Researcher: The target is an antibiotic acetyltransferase from Bacteroidota: MGPLFVSGKVTIGDFTSVNGPNTDILSGIHPIRIGNFCSIARNVSIQEYNHKFNRLSSYFIETNILEGEMLNDIQSKGGVEIGNDVWIGSQTVILSGVSLSDGVVVAANSTVTKSFPPYSIIAGSPAKIIGYRFSEEIIDQIIKLEWWNWDLEKIKRNKDIFIKDDVNLKDLFNID
The starting binder is a nanobody: EVQLVESGGGLVQAGGSLRLSCVASGITELSYYMAWYRQPPGNERDWVATIIREKTYYADSVKGRFTVSRDNAKNTLYLQMNSLEPEDTATYYCWDGKYKIWGQGTLVTVSS

Predicted structure:
């Protein structure tokens, strides 16, 4: 499978799945950082740089015509930060300078142009918050657990909280 | 009725600092999930920072310069803004994640 192109300063955390085909993670100027246990679907574009467009032309004139460096033809709003346990649905575009906090869900076919807070559910083009995964009390406990930093044995010992739908506070207080 | 009131905005030179306050009334304790957003002139509201009890989260554009904190005794959320840049010019809004309500905002203008 040649479904994944990763270029530049990109870090990808433990157990994060990056699926193909046609998923690209491209850093040109600033780094892209992706945390643990993320799920990045097929046909996702995470591109940290853009064409310059305030010059006479938006074409890569220096790179393609004048034998210059690509760095001179591109610009960026900043690096891309993706937290832990983030799910990015198929056909999503993530632009430069975006931070997606822990637990964010990005619906399929979204265009993410700005940053979003932890445990938000976002959708659309441009993407907007359409909900949150859990109540504030549940989110507080999940963040205290930081289960994405657990080793595999601890995850296996606590398998019941991972397979249960509609997790509650009692489940989260009963950690082995 | 739960209400949020922001204060502390104003005009500041680039490189300067401001501290914003968000006082919550109509409740006995501050909600766990609180956030700051900002709306630059002519643009949509952007997420800035979130605090969940004691854990903090920041948009990359403000990391290292802004600090969100809470004072539960005063039912007040703070945003300490340092090393301000003209791009930080916006109306800043407080948001409560439990009641899903906004404050009315406080204007911050950063001059070059």
């Amino acid at each position: 499978m040649g479904p994944l192109f990763v270029s530049g300063k990109v870090t990808i955390g433990d157990f994060t799945s990056v699926n193909g085909p046609n998923t690209d993670i491209l850093s040109g100027i600033h780094p892209i950082r992706i945390g643990n246990f993320c799920s990045i679907a097929r046909n996702v574009s995470i591109q940290e740089y853009n064409h310059k467009f305030n010059r006479l032309s938006s074409y890569f004139i220096e790179t393609n015509i004048l034998e210059g460096e690509m760095l001179n033809d591109i610009q960026s709003k900043g690096g891309v930060e993706i937290g832990n346990d983030v799910w990015i649905g198929s056909q999503t575009v993530i632009l430069s300078g975006v931070s997606l906090s822990d637990g964010v869900v990005v619906a399929a076919n979204s265009t993410v142009t700005k940053s979003f807070p932890p445990y938000s559910i976002i959708a659309g083009s441009p993407a907007k918050i359409i909900g949150y995964r859990f109540s504030e009390e549940i989110i507080d406990q999940i963040i205290k657990l930081e289960w994405w930093n657990w080793d595999l044995e601890k995850i296996k010992r606590n398998k019941d909280i991972f397979i249960k739908d509609d997790v509650n506070l009692k489940d989260l207080f009963n950690i082995d | 009725e739960v209400q949020l009131v922001e204060s502390g905005g104003g005009l500041v030179q680039a490189g300067g600092s401001l501290r914003l306050s968000c006082v919550a009334s109509g409740i006995t304790e501050l909600s766990y999930y609180m956030a700051w957003y900002r709306q630059p002139p002519g643009n949509e509201r952007d997420w800035v920072a979130t605090i969940i009890r004691e854990k903090t989260y920041y948009a990359d554009s403000v990391k290292g310069r802004f600090t969100v904190s809470r004072d539960n005794a005063k039912n007040t959320l703070y945003l300490q803004m340092n090393s301000l840049e003209p791009e930080d010019t916006a109306t800043y809004y407080c948001w409560d994640g439990k009641y899903k309500i906004w404050g009315q905002g406080t204007l911050v203008t950063v001059s070059s």
Where do they meet?

Modeller: All structures and effects here are computed predictions, so real binding may differ. The site spans the target's loop from K114 to P118, strand residue Y132, and a helix bearing E136, E137, I139, D140 and I143. The binder's CDR1 lies against that helix, its CDR2 reaches both the helix and P118, and its framework W47 rests on the loop. Numbering is sequential along each chain, without an antibody scheme.

Researcher: Each step modifies the best design so far, the parent sequence. What does the replacement T50->M do in the binder's CDR2?

Modeller: It is predicted to destabilize the complex severely. T50 sits against the target's P118, whereas the methionine variant has no reliable placement on the target. The longer side chain may not fit beside the proline. T50 stays.

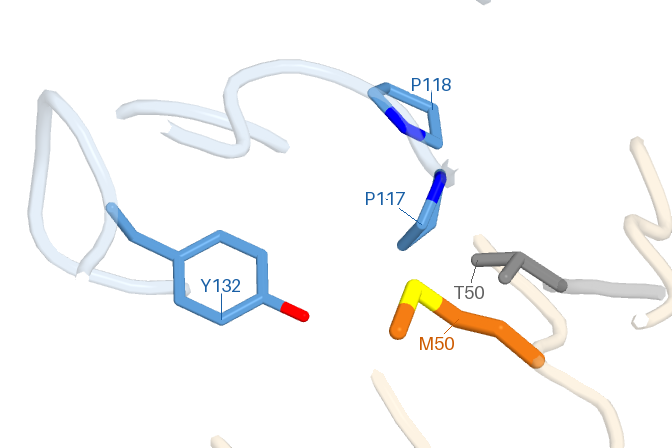
T50->M is shown with the old side chain in gray, the new one in orange, and target residues P117, P118 and Y132 in blue. Dashes in these pictures mark polar contacts in a single prediction; the discussion ignores those that don't recur across predictions.

Researcher: What about Y33->L in CDR1?

Modeller: Binding is predicted to diminish sharply, so Y33 is kept. The tyrosine lies against the target's P118, Y132 and I139 and hydrogen bonds to the backbone of P118. Leucine touches Y132 and E136 and keeps the backbone hydrogen bond to E136, but no longer reaches P118 or I139. Elsewhere, the binder's T50 leaves P118, and its E44 and R45 lose their bonds to the target's K114. This suggests that tyrosine helps seat the wider interface.

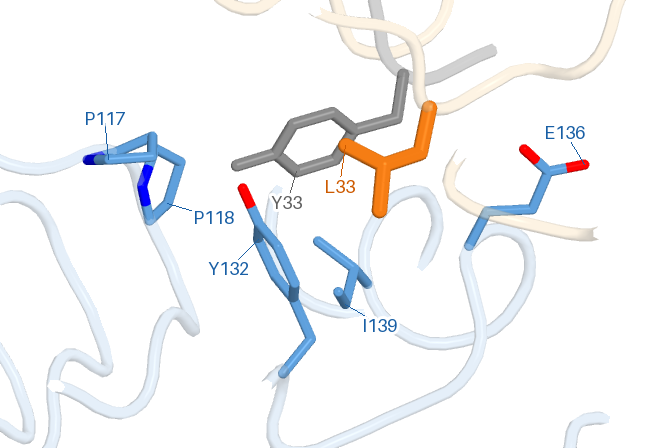
Y33->L is shown with target residues P118, Y132, E136 and I139.

Researcher: And Y33->K at the same position?

Modeller: That is predicted to destabilize the complex greatly and is dropped. No dependable bound arrangement emerges. Lysine has length, but a flexible chain with a charged tip probably substitutes poorly for a ring among the target's P118, Y132 and I139.

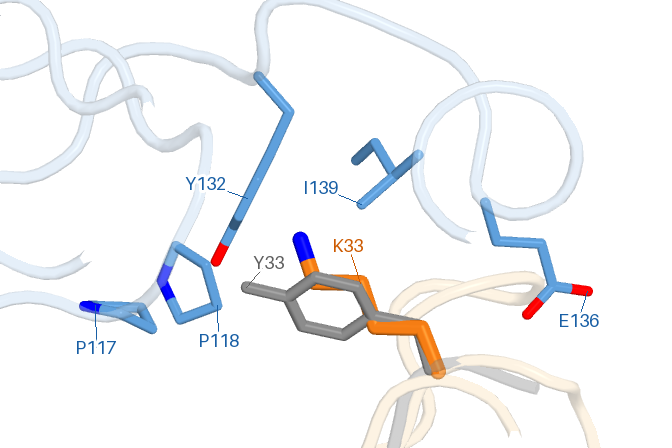
Y33->K is overlaid on the parent's pose, near target residues P118, Y132 and I139.

Researcher: How does S31->H + Y58->L fare, across CDR1 and CDR2?

Modeller: The pair is predicted to diminish binding substantially, and neither is kept. In the parent sequence, S31 only grazes the target's E136, and Y58 its S99. Afterwards L58 has no lasting contact, while the binder's H31 and Y33 press against E136 and its K100 forms a salt bridge there. However, Y32 loses its backbone hydrogen bond to E136, and Y33 its bond to the P118 backbone. Those bonds may matter more than the new contacts, though neither replacement can be blamed alone.

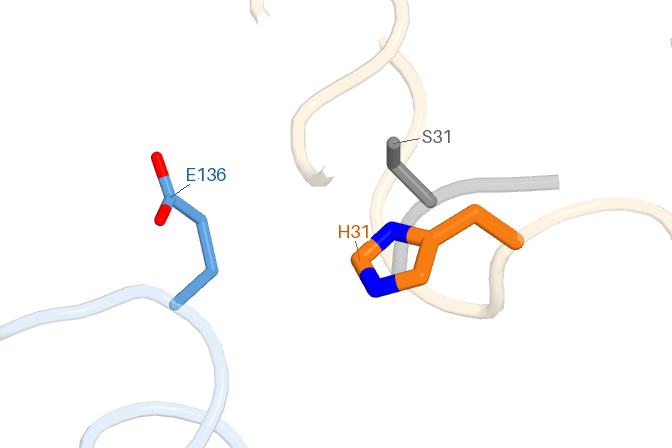
S31->H is shown beside target residue E136.

Researcher: What happens with Y57->F in CDR2?

Modeller: This step is predicted to boost binding, and F57 enters the parent sequence. Removing the hydroxyl removes a hydrogen bond to the target's D102, while the ring still covers P118 and I143. The binder's I52 also loses touch with I143. The contacts alone don't explain the gain; perhaps the hydrogen bond does not repay the cost of stripping water from the hydroxyl and the aspartate.

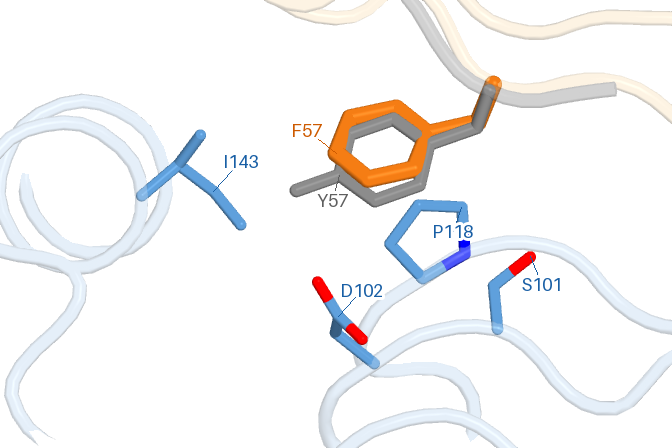
Y57->F is shown with target residues D102, P118 and I143.

Researcher: What is the effect of E29->Q in CDR1?

Modeller: Predicted binding is essentially unchanged, so E29 remains. Neither side chain makes a persistent contact with the target, which may be why removing the charge matters little.

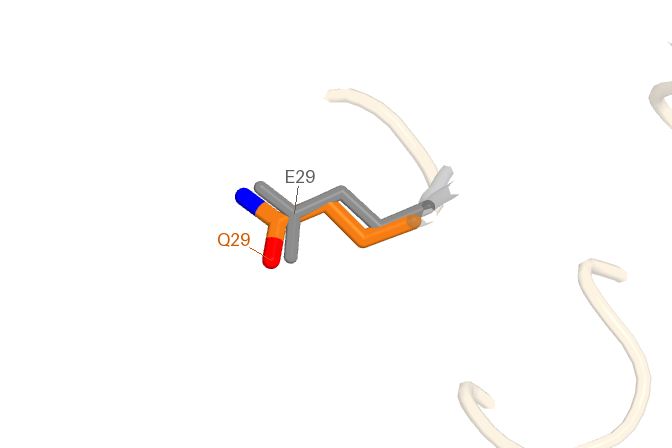
E29->Q is shown with no target residue close enough to draw.

Researcher: And F57->I?

Modeller: It is predicted to destabilize the complex markedly, so F57 stays. Phenylalanine lies on the target's P118 and I143, but the isoleucine variant cannot be placed with any certainty. Since both tyrosine and phenylalanine support a bound arrangement, this surface seems to suit a flat aromatic ring better than a shorter, branched side chain.

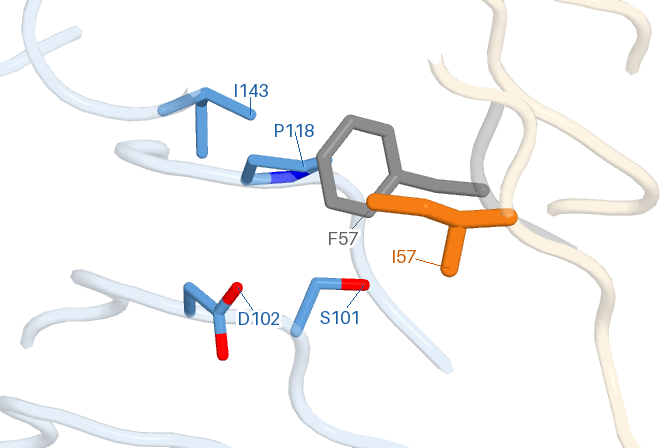
F57->I is shown with target residues D102, P118 and I143.

Researcher: What comes of R53->Q + F57->Q, both in CDR2?

Modeller: Together they are predicted to diminish binding greatly, and both are discarded. The variant has no well-defined position on the target. Glutamine lacks the charge behind R53's salt bridge to the target's D140, and the ring that F57 sets against P118 and I143. Either loss could be responsible.

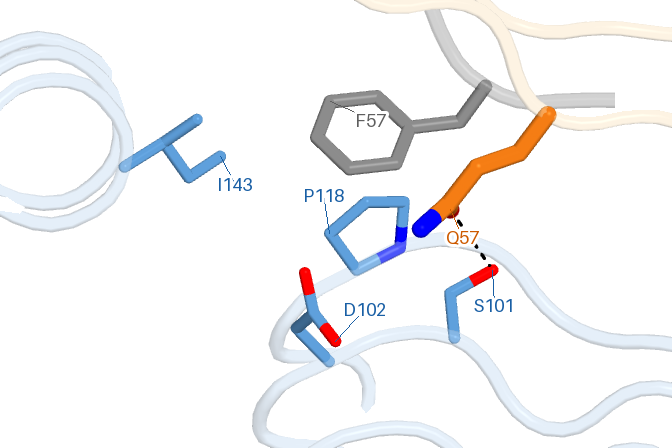
F57->Q is shown with target residues D102, P118 and I143.

Researcher: In the same loop, what about I52->D + K55->Q?

Modeller: This step is predicted to destabilize the complex badly, leaving the parent sequence as it is. There, I52 nestles against the target's P118, I139 and D140, while K55 touches I143 and forms a salt bridge with E146. The variant's placement is unresolved. Plausibly, aspartate brings a negative charge into a partly nonpolar patch next to D140, while glutamine gives up the charge pairing, but their shares cannot be separated.

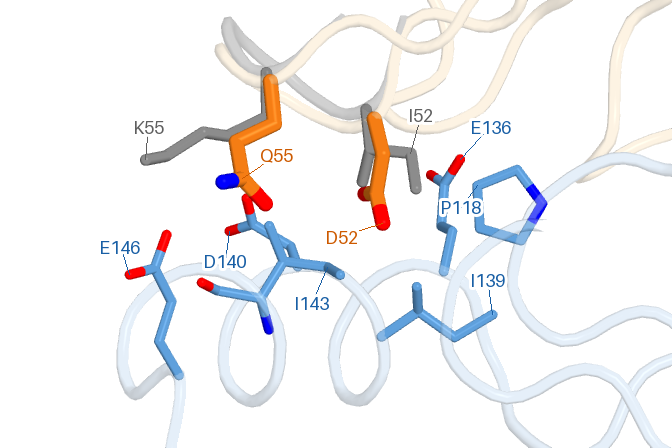
I52->D + K55->Q is overlaid on the parent's pose, near target residues P118, I139, D140, I143 and E146.

Researcher: How does Y32->F + Y33->N in CDR1 compare?

Modeller: Binding is predicted to diminish steeply, so both tyrosines remain. Y32 lies along the target's E136, E137 and D140, and Y33 spans from the P118 backbone to Y132 and I139. The variant yields no trustworthy pose. Phenylalanine preserves a ring, so the small, polar asparagine is the likelier cause, although this step does not isolate it.

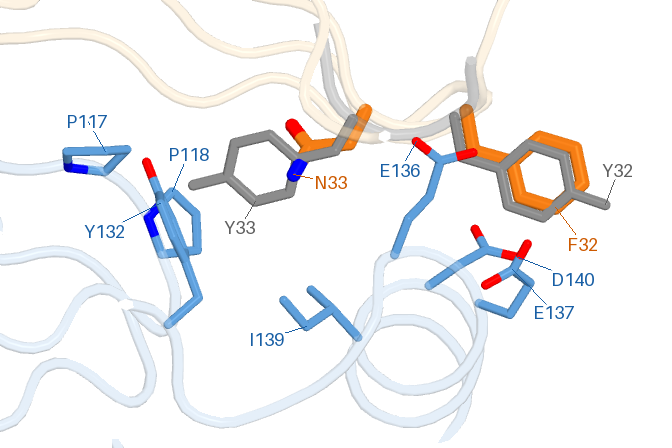
Y32->F + Y33->N is shown with target residues P118, Y132, E136, E137 and D140.

Researcher: And Y33->R + A59->G?

Modeller: The combination is predicted to destabilize the complex strongly and is set aside. It gives no reliable structure from which to read new contacts. Arginine can donate hydrogen bonds, but may not reproduce tyrosine's fit against the target's Y132 and I139. The binder's A59 only brushes the target's S99 and S115, though glycine there could loosen CDR2.

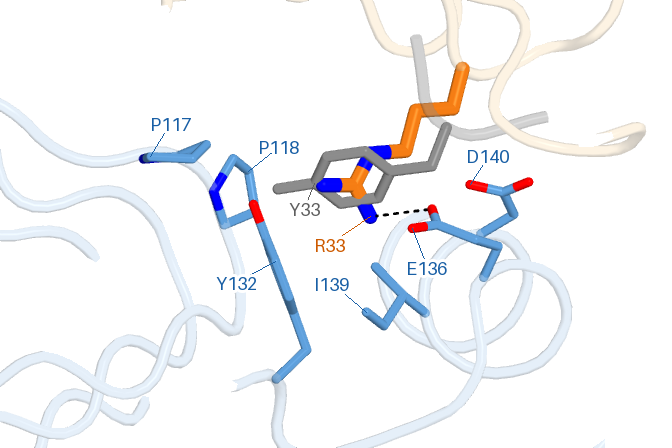
Y33->R is shown with target residues P118, Y132, E136 and I139.

Researcher: At those same positions, what does Y33->M + A59->E do?

Modeller: It is predicted to diminish binding by a wide margin, and the parent sequence stands. Methionine keeps contact with the target's Y132 and I139 and the backbone bond to E136, but loses the hydrogen bond to P118. The binder's T50 and I52 also come away from P118, and I52 from I139. E59 merely skims the target's S115. Nonpolar contact alone seems insufficient at position 33, though the added glutamate may contribute.

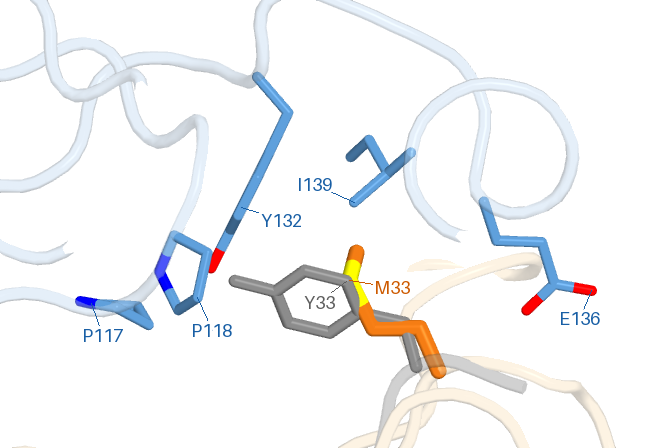
Y33->M is shown with target residues P118, Y132, E136 and I139.

Researcher: What about S31->R + F57->I?

Modeller: These are predicted to destabilize the complex heavily, and neither carries forward. S31 hardly meets the target's E136, whereas F57 covers P118 and I143; the variant finds no convincing placement. F57->I alone has a similar effect, so it could account for this result, which says little about arginine.

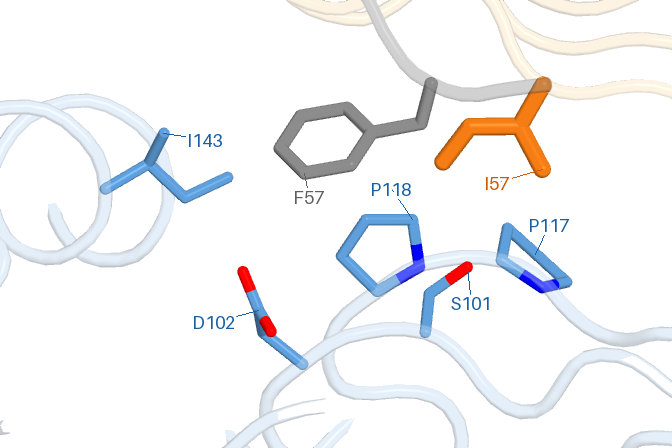
F57->I is shown with target residues D102, P117, P118 and I143.

Researcher: How does Y32->L + G97->L fare, across CDR1 and CDR3?

Modeller: The pair is predicted to stabilize the complex, and both join the parent sequence. L32 keeps tyrosine's contacts with the target's E136, E137 and D140, including the backbone hydrogen bond to E136. Where G97 has no lasting contact, L97 rests against the target's Y132 and E136. The binder's framework Y37 also gains contact with the target's I129 and a hydrogen bond to Y132. Filling space around Y132 is a plausible reason, but neither replacement is tested alone.

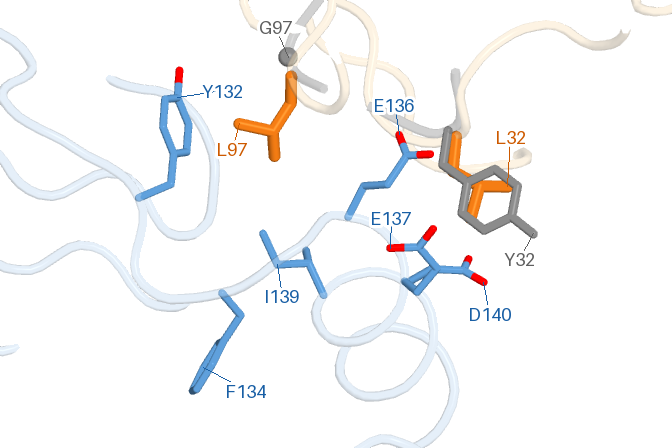
Y32->L + G97->L is shown with target residues Y132, E136, E137 and D140.

Researcher: And L32->M + K98->Y, in the same loops?

Modeller: Binding is predicted to diminish drastically, so L32 and K98 stay. Both touch the target's E136 in the parent sequence, while the variant's bound arrangement is uncertain. Losing a positive charge near the acidic helix, adding a bulky ring, or making position 32 more flexible could each play a part.

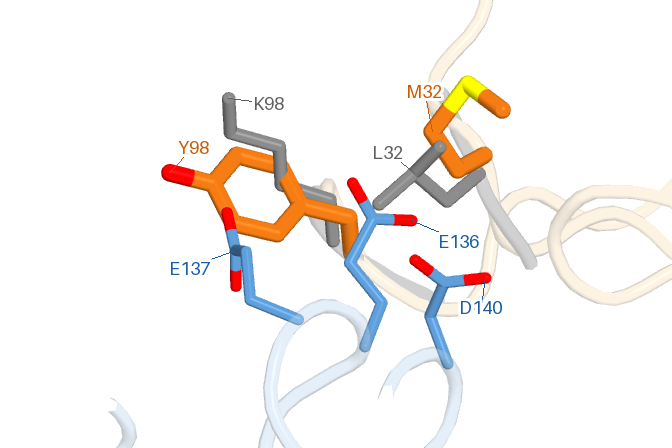
L32->M + K98->Y is overlaid on the parent's pose, near target residues E136, E137 and D140.

Researcher: Which design comes out best overall?

Modeller: The one carrying Y32->L + Y57->F + G97->L, which together are predicted to boost binding over the start, with a confidently modelled interface: EVQLVESGGGLVQAGGSLRLSCVASGITELSLYMAWYRQPPGNERDWVATIIREKTFYADSVKGRFTVSRDNAKNTLYLQMNSLEPEDTATYYCWDLKYKIWGQGTLVTVSS

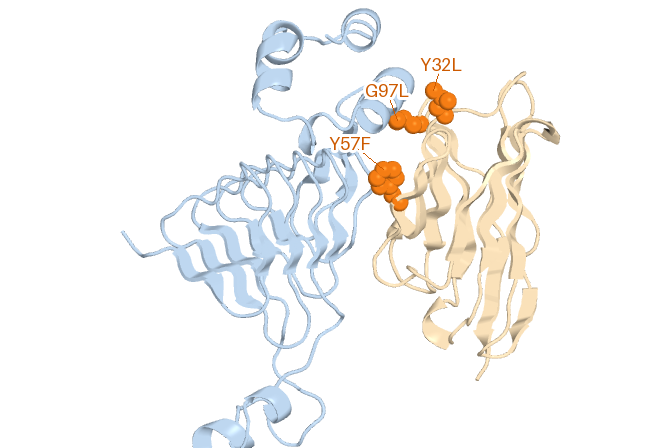
The whole final complex is shown with the target in pale blue, the binder in pale orange, and the replaced side chains L32, F57 and L97 as orange spheres.

Researcher: What does this target want from a binder?

Modeller: The predictions favor aromatic and nonpolar cover over the target's P118, Y132, I139 and I143. On the binder, that means tyrosine at 33, offering both a ring and a hydrogen bond to the P118 backbone, phenylalanine at 57, and a compact threonine at 50. Leucines at 32 and 97 are favored as a pair, against the target's helix and Y132.

The best design also retains W47 on the target's loop, I52 on P118, K98 beside E136, and salt bridges from R53 and K55 to the target's D140 and E146, although their individual importance is untested. The predictions argue against replacing Y33, removing the ring at 57 or putting methionine at 50. Less certainly, they disfavor an acid at 52 and the loss of positive charges facing the acidic helix.